# Minibinder variants against a DUF1232 protein

The target was a DUF1232 domain-containing protein from Bacillota.

Target sequence: MNDESKYEKHYSDDGFWKKLKKVAIAAGLKVVYSGLTLYYALESPKTDAKSKAIIYGALGYLIFPIDAIPDAIPVIGYADDLGVLLFAAGRVAMSIDSVVKQKAKDKLVDFFGESAINQNEIDEVNKQIDGDET

Starting binder, the first template: NLVEEVEELLEEVEELIEEGEEEAEKVEDSGRFRSTLGAAKSERKGFKAMFEQAVEENGPRMPIELNILRKGLRRVIMQLRILLAKIKAAQ

The predicted pose of the binder on its target:
Amino acid sequence: MNDESKYEKHYSDDGFWKKLKKVAIAAGLKVVYSGLTLYYALESPKTDAKSKAIIYGALGYLIFPIDAIPDAIPVIGYADDLGVLLFAAGRVAMSIDSVVKQKAKDKLVDFFGESAINQNEIDEVNKQIDGDET
Amino acid sequence: NLVEEVEELLEEVEELIEEGEEEAEKVEDSGRFRSTLGAAKSERKGFKAMFEQAVEENGPRMPIELNILRKGLRRVIMQLRILLAKIKAAQ
Repeated sequence: MNDESKYEKHYSDDGFWKKLKKVAIAAGLKVVYSGLTLYYALESPKTDAKSKAIIYGALGYLIFPIDAIPDAIPVIGYADDLGVLLFAAGRVAMSIDSVVKQKAKDKLVDFFGESAINQNEIDEVNKQIDGDET
Repeated sequence: NLVEEVEELLEEVEELIEEGEEEAEKVEDSGRFRSTLGAAKSERKGFKAMFEQAVEENGPRMPIELNILRKGLRRVIMQLRILLAKIKAAQ
């Protein structure tokens, strides 16, 4: 999480995205995609203040271990990350429309490259966000 | 009961954050500690909102949802205790 998150982010976004990429290497595709849907949902006009609190809490939880361990002492792994992220995404599912999902997928391709993307995993996450298939 | 457990964990997170803020005031150059404590505040607020929605909905998935929150809050508490120890060591 970065306190300087607005348009000054153009300079500091490297820090956030570098942290997210480290999470991607350790935690896998579903965790990163779920986090990206929450990240892009912040831009949606459908996202009210309570939904923003949920999103900020879930994103902070995802990256908090990295920030909270200044001497690189590992704390327990990412076992519950996907559960928390999917729960948060389900609570704000109205903010995660097709535009948000496409932005998240496009960024995921940027991280892993097209050939590494598993569409079945993306479809599974979208099902769980929406609470039903399609 | 699981509702009471999550409530207790949310209270413990708040108490650890408050203690961390008090102890960080005794540290020179405490900016990173205070920033990390701010992130924990944001996490607690999001977890509390999810908890309140799950209890209000009172649906068949509530036990599963509360268990997810319980596990996540236990991790946050462990990390806050490590952070608090580091803050005290920096005094």

All structures and binding effects here were computed rather than measured, and may be mistaken.

## The surface around target F87, G57 and Y61

The L69E mutant, altered in binder helix 3, underperformed the template in silico. L69 had rested against target F87, and with glutamate there the binder could not be placed reliably on the target. A charged carboxylate was probably a poor replacement for leucine beside an aromatic ring.

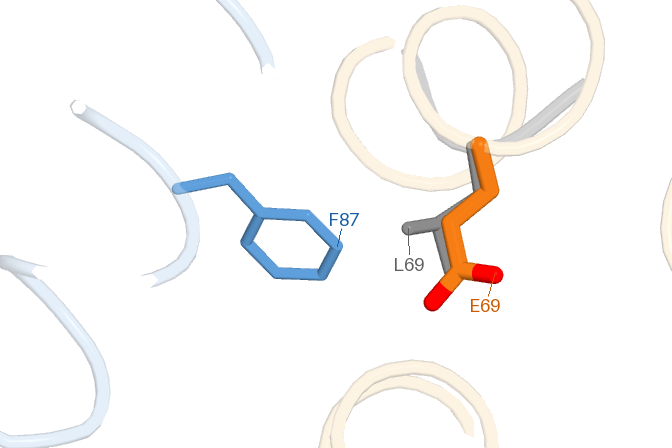
L69E beside target F87, with the old side chain in gray, the new one in orange and the target in blue. Dashes in these pictures mark polar contacts in a single prediction; a bond that most other predictions lack is treated as absent in the text.

With G46P, in binder helix 2, predicted affinity fell sharply. G46 had only grazed target A53, I54 and G57, and the mutant had no dependable binding mode. Proline lacks the backbone NH needed for helical hydrogen bonding, so it may have distorted the helix where the two proteins drew close.

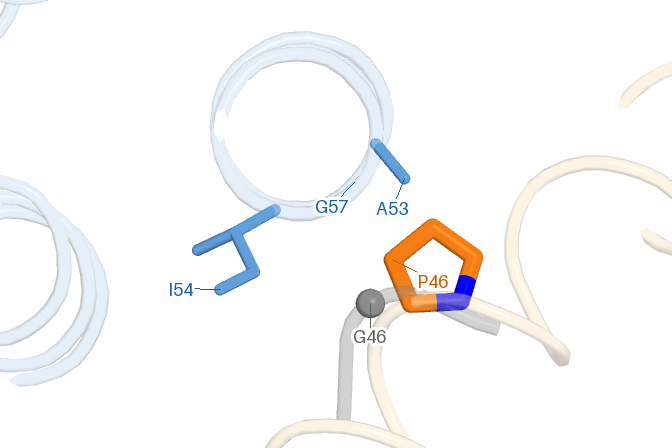
G46P with target A53, I54 and G57.

The helix 2 double mutant E43H/A49G was a much poorer predicted binder. In the template, E43 lay across target G60, Y61 and F64, while A49 touched target I54. The mutant complex was too uncertain to interpret. Histidine may have fitted badly, and glycine removed a methyl group and may have loosened the helix, but the two effects could not be separated.

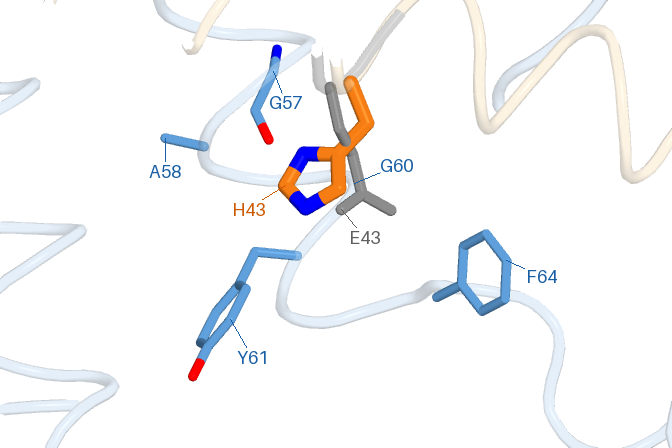
E43H with target G57, A58, G60, Y61 and F64.

F47P/R75H was predicted to destabilize the complex severely. Binder F47, in helix 2, had contacted target Y61 and V84. Binder R75, in helix 3, had leaned on target Y61, hydrogen-bonded to the backbone of Y61 and G77, and formed a salt bridge with D81. No trustworthy arrangement emerged for the mutant. A proline within the helix, a short and mostly neutral histidine facing an acid, or both could have been responsible.

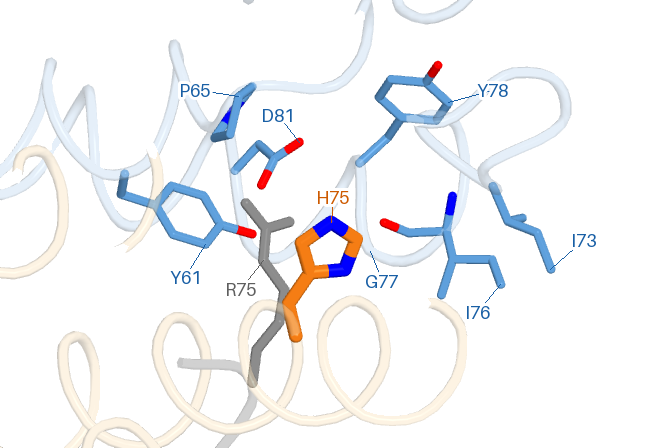
R75H among target residues including Y61, G77 and D81.

Predicted affinity fell with G72I, in helix 3. Glycine had only brushed target Y61, whereas isoleucine reached Y61, D80 and V84. Nearby, binder E43 gained a hydrogen bond to the target Y61 backbone, binder R75 exchanged its bond to that backbone for one to the side chain, and binder K86 lost target P70. The added bulk may have disturbed its neighbours more than its new contacts were worth.

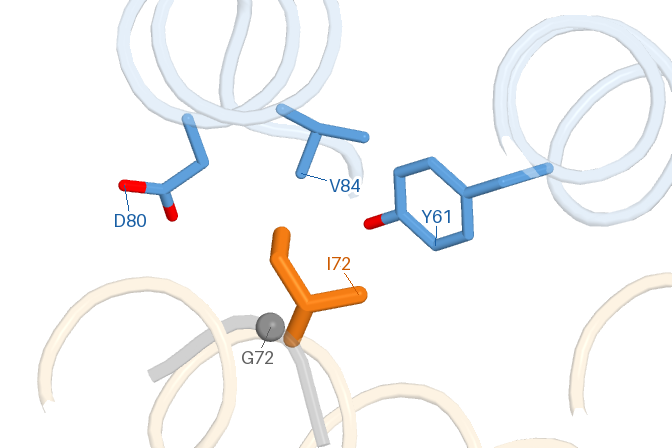
G72I with target Y61, D80 and V84.

## Charged side chains facing target Y61, D81 and R91

E43D underperformed the template by a wide margin in silico. Glutamate had stretched along target G60, Y61 and F64, and the aspartate mutant gave no well-defined complex. Because the charge was unchanged, the missing methylene seemed to matter: it left less hydrocarbon for packing and may have held the carboxylate against a largely nonpolar surface.

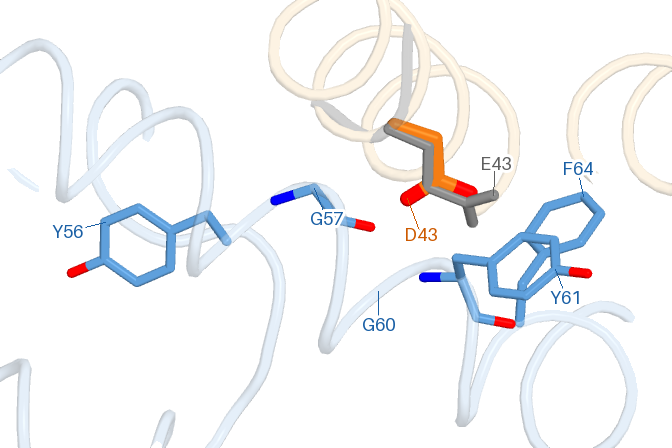
E43D with target Y56, G57, G60, Y61 and F64.

R75I made a far poorer predicted binder. Its position on the target was unresolved, but isoleucine could supply neither arginine's salt bridge to target D81 nor its hydrogen bonds to the target backbone. This single substitution suggested that a hydrophobic side chain beside target Y61 was not enough at position 75.

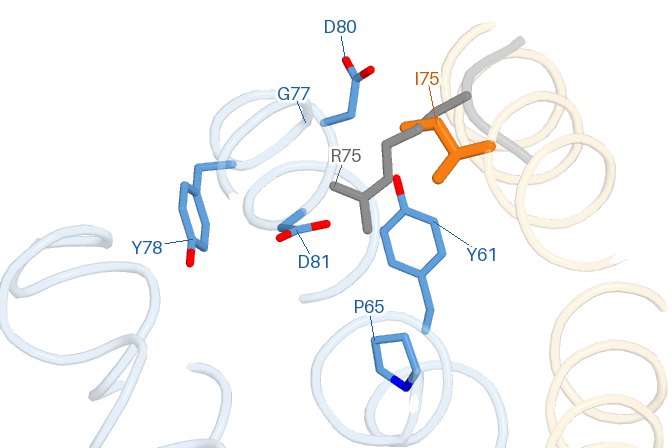
R75I near target Y61, G77, D80 and D81.

E65M, in helix 3, was predicted to destabilize the complex. E65 had both touched target F87 and paired with target R91, and the mutant could not be docked with any certainty. Methionine might suit the aromatic ring, but it cannot form a salt bridge, which was the likely cost.

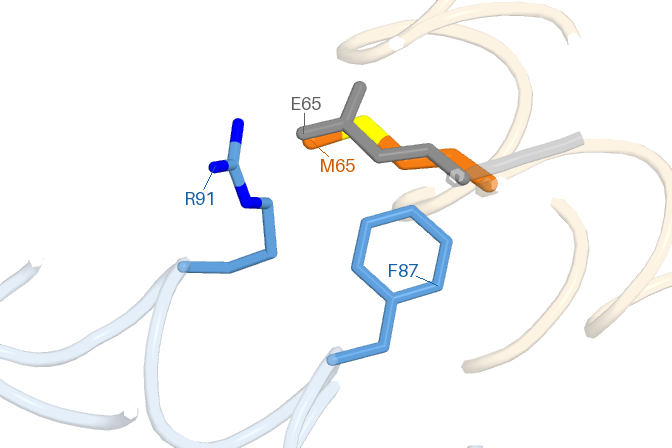
E65M with target F87 and R91.

R75K outperformed the template in silico. Lysine kept the contact with target Y61, the hydrogen bond to the G77 backbone and the salt bridge with D81, giving up the bond to the Y61 backbone. Elsewhere, binder T36, L80 and I82 gained contacts with target D67, F64 and I69, respectively, while binder K86 lost target P70. A slimmer cation may have let the helices settle while preserving the charge pair. This mutant became the template.

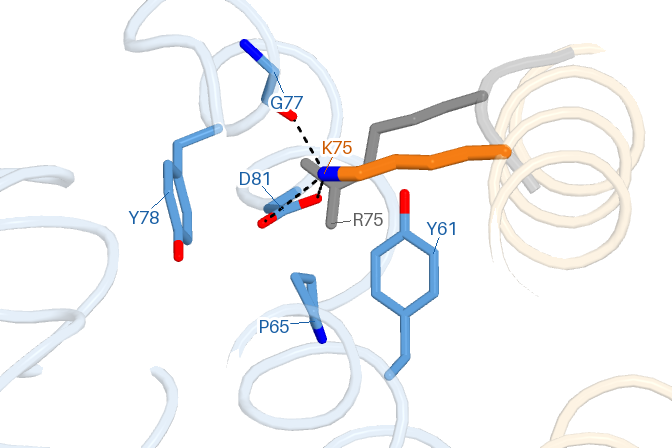
R75K with target Y61, P65, G77, Y78 and D81.

## The patch around target F64 and P65

With A39I, in helix 2, predicted affinity rose. Alanine had made no consistent contact in this template, but isoleucine reached target H10, G60, I63 and F64, and binder S42 picked up target Y56. The larger side chain probably filled unused space over a hydrophobic patch. A39I was carried forward alongside R75K.

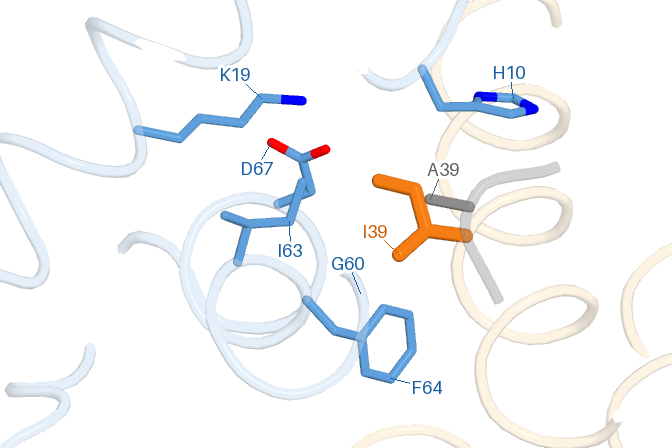
A39I with target H10, K19, G60, I63, F64 and D67.

E43S/K75W underperformed the new template heavily in silico. Serine touched target G57 and G60 and hydrogen-bonded to the G57 backbone, but lost glutamate's contacts with Y61 and F64. Tryptophan spread over target Y61, P65, P74 and I76, at the expense of the D81 salt bridge. A new charge pair between binder K71 and target D80 apparently did not compensate. Either substitution could have driven the result.

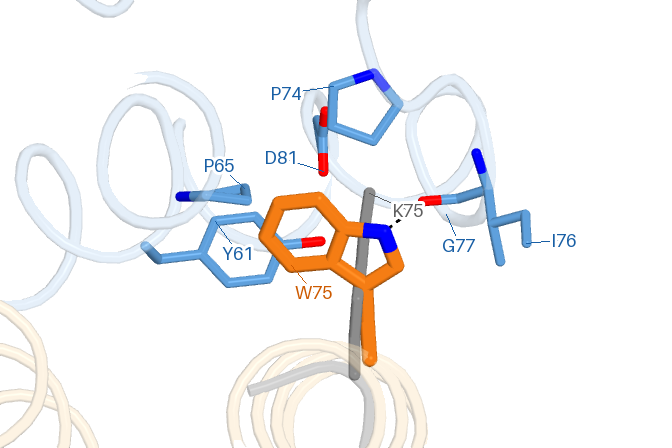
K75W with target Y61, P65, P74, I76, G77 and D81.

Predicted affinity fell steeply with K75Y alone. Tyrosine still lay against target Y61, but the salt bridge with D81 was gone. Binder Q53 also lost target K50, and binder K86 lost its hydrogen bond to the target A68 backbone. Together with the earlier mutants at position 75, this pointed to a need for positive charge opposite target D81.

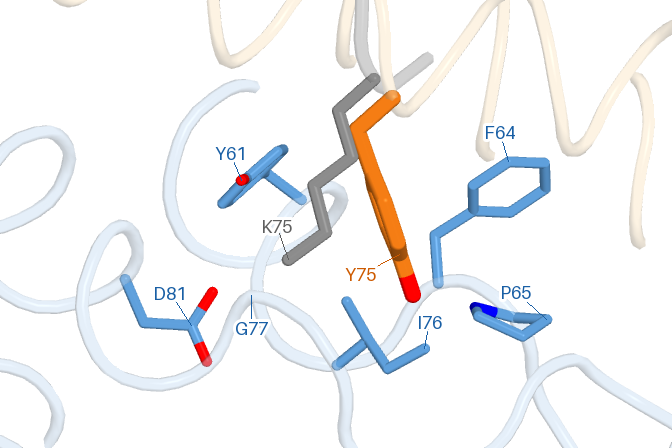
K75Y near target Y61, F64, P65 and D81.

Q79M, in helix 3, left predicted affinity about unchanged. Methionine met target F64, P65 and I69 just as glutamine had, while binder K86 lost its bond to the target A68 backbone. Any benefit from a less polar side chain may have been offset by that loss. The template kept Q79.

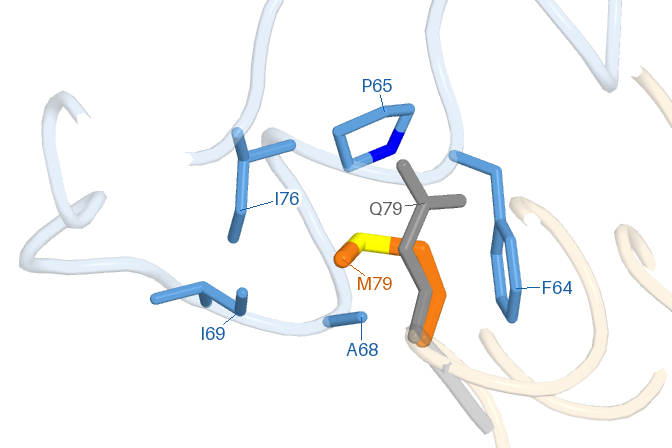
Q79M with target F64, P65, A68, I69 and I76.

## The target helices bearing Y61 and V84

F47G was predicted to destabilize the complex greatly. The binder's phenyl ring had spanned target Y61 and V84, and without it no reliable bound structure was obtained. The loss of this central packing was a likely cause, although glycine may also have weakened helix 2.

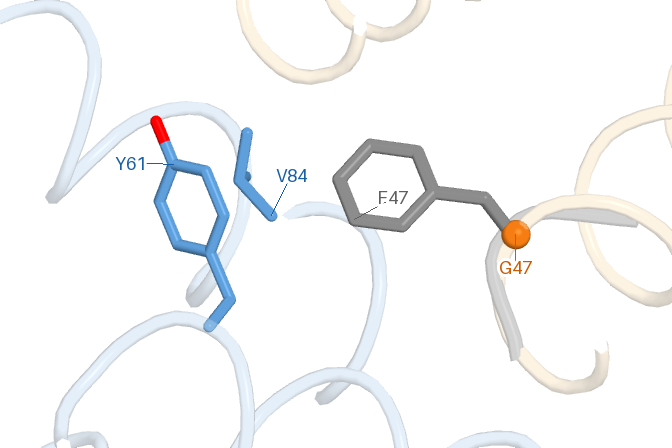
F47G laid onto the template's pose, with target Y61 and V84.

E43D, tried again on the A39I/R75K template, was once more a much poorer predicted binder. This time the contacts could be read. Aspartate retained target G60 and Y61, including the hydrogen bond to the Y61 backbone, but no longer reached F64, and binder Q53 lost target K50. Keeping the hydrogen bond was evidently insufficient, consistent with a short, charged side chain being ill suited to this surface.

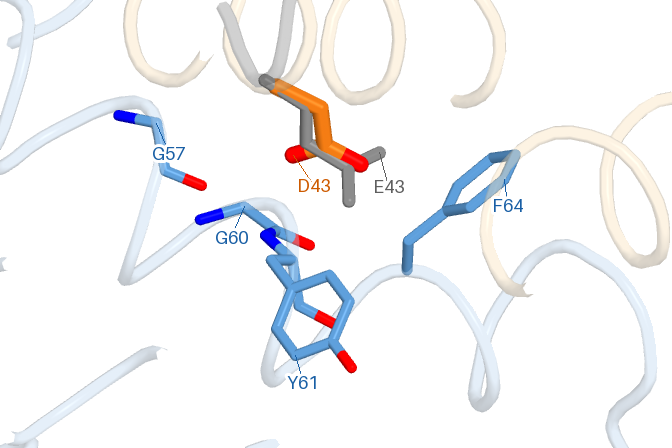
E43D with target G57, G60, Y61 and F64.

A54S/I68Y underperformed in silico. In helix 2, serine remained at the fringe of target F87 and R91, as alanine had. In helix 3, isoleucine had contacted target G83, V84 and F87, whereas tyrosine kept only G83. The lost packing made I68Y the more plausible cause, though neither substitution was tested alone.

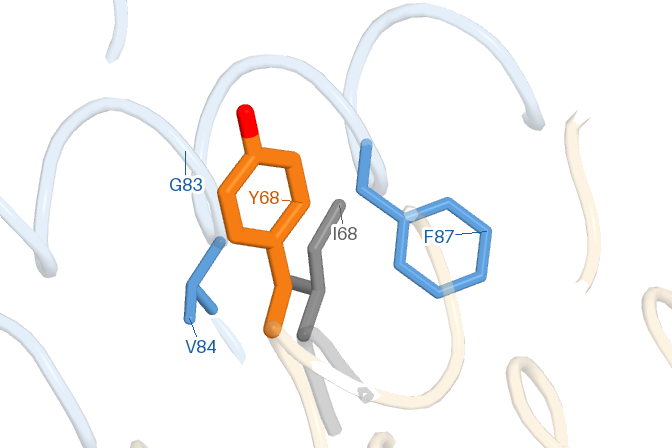
I68Y with target G83, V84 and F87.

E43V/Q79I was a better predicted binder than the template. Valine stayed against target G60 and Y61 without glutamate's F64 contact or backbone hydrogen bond, and isoleucine kept glutamine's partners, target F64, P65 and I69. Target D67 gained a hydrogen bond from binder T36 and a contact from binder I39, and binder V76 reached target F64, while binder S42 lost target Y56.

Replacing two polar groups with hydrocarbon may have lowered the cost of excluding water from the interface, but neither substitution could be credited alone. The result did suggest that position 43 needed neither a charge nor its own contact with target F64 in this setting, so aspartate's problem was more likely the placement of its carboxylate. Both substitutions were kept.

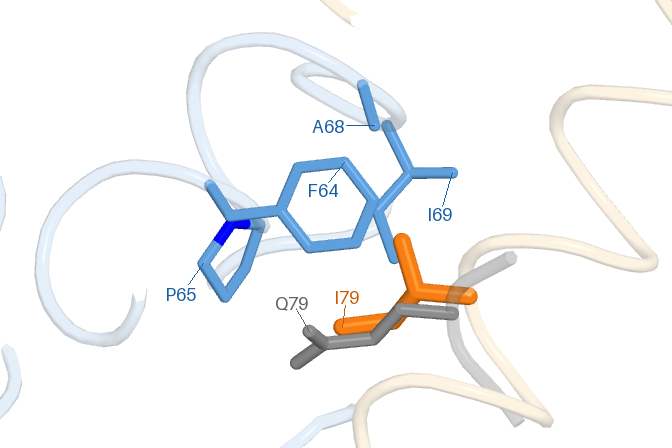
Q79I with target F64, P65, A68 and I69.

## The interface as a whole

The best design overall carried A39I/E43V/R75K/Q79I. It far outperformed the starting binder in silico, and its interface was predicted with confidence.

Final sequence: NLVEEVEELLEEVEELIEEGEEEAEKVEDSGRFRSTLGIAKSVRKGFKAMFEQAVEENGPRMPIELNILRKGLRKVIMILRILLAKIKAAQ

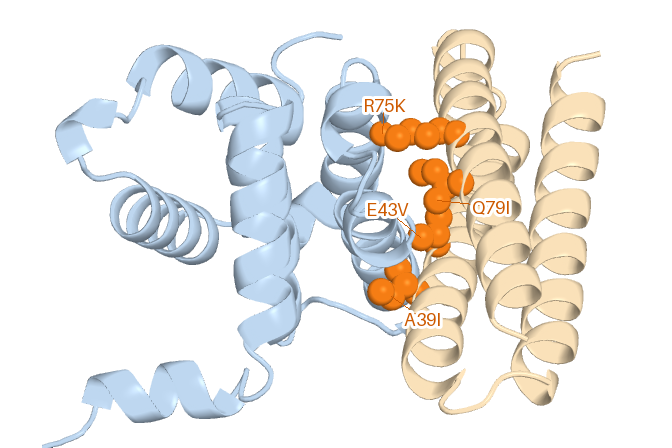
The final complex, with the target in pale blue, the binder in pale orange and the side chains that differ from the start as orange spheres.

The predictions favored a largely hydrophobic face on binder helices 2 and 3, centred on target Y61 and F64. Single substitutions supported isoleucine over alanine at binder position 39, an aromatic ring at 47 against target Y61 and V84, and leucine at 69 against target F87. Branched aliphatic residues at 43 and 79 were favored as a pair, and the case for isoleucine at 68 also rested on a double mutant. Binder M50, V76, L80 and I82 extended the modelled packing but were never varied.

Two charge pairs complemented this face: a cation at binder position 75 for target D81, with lysine preferred to arginine, and glutamate at 65 for target R91. The predictions disfavored uncharged replacements at either site, aspartate at 43, glutamate at 69, proline at 46, glycine at 47 and the bulk of isoleucine at 72. Added hydrocarbon appeared to help where there was room over a nonpolar surface, and to hurt where it crowded neighbours or displaced a salt bridge.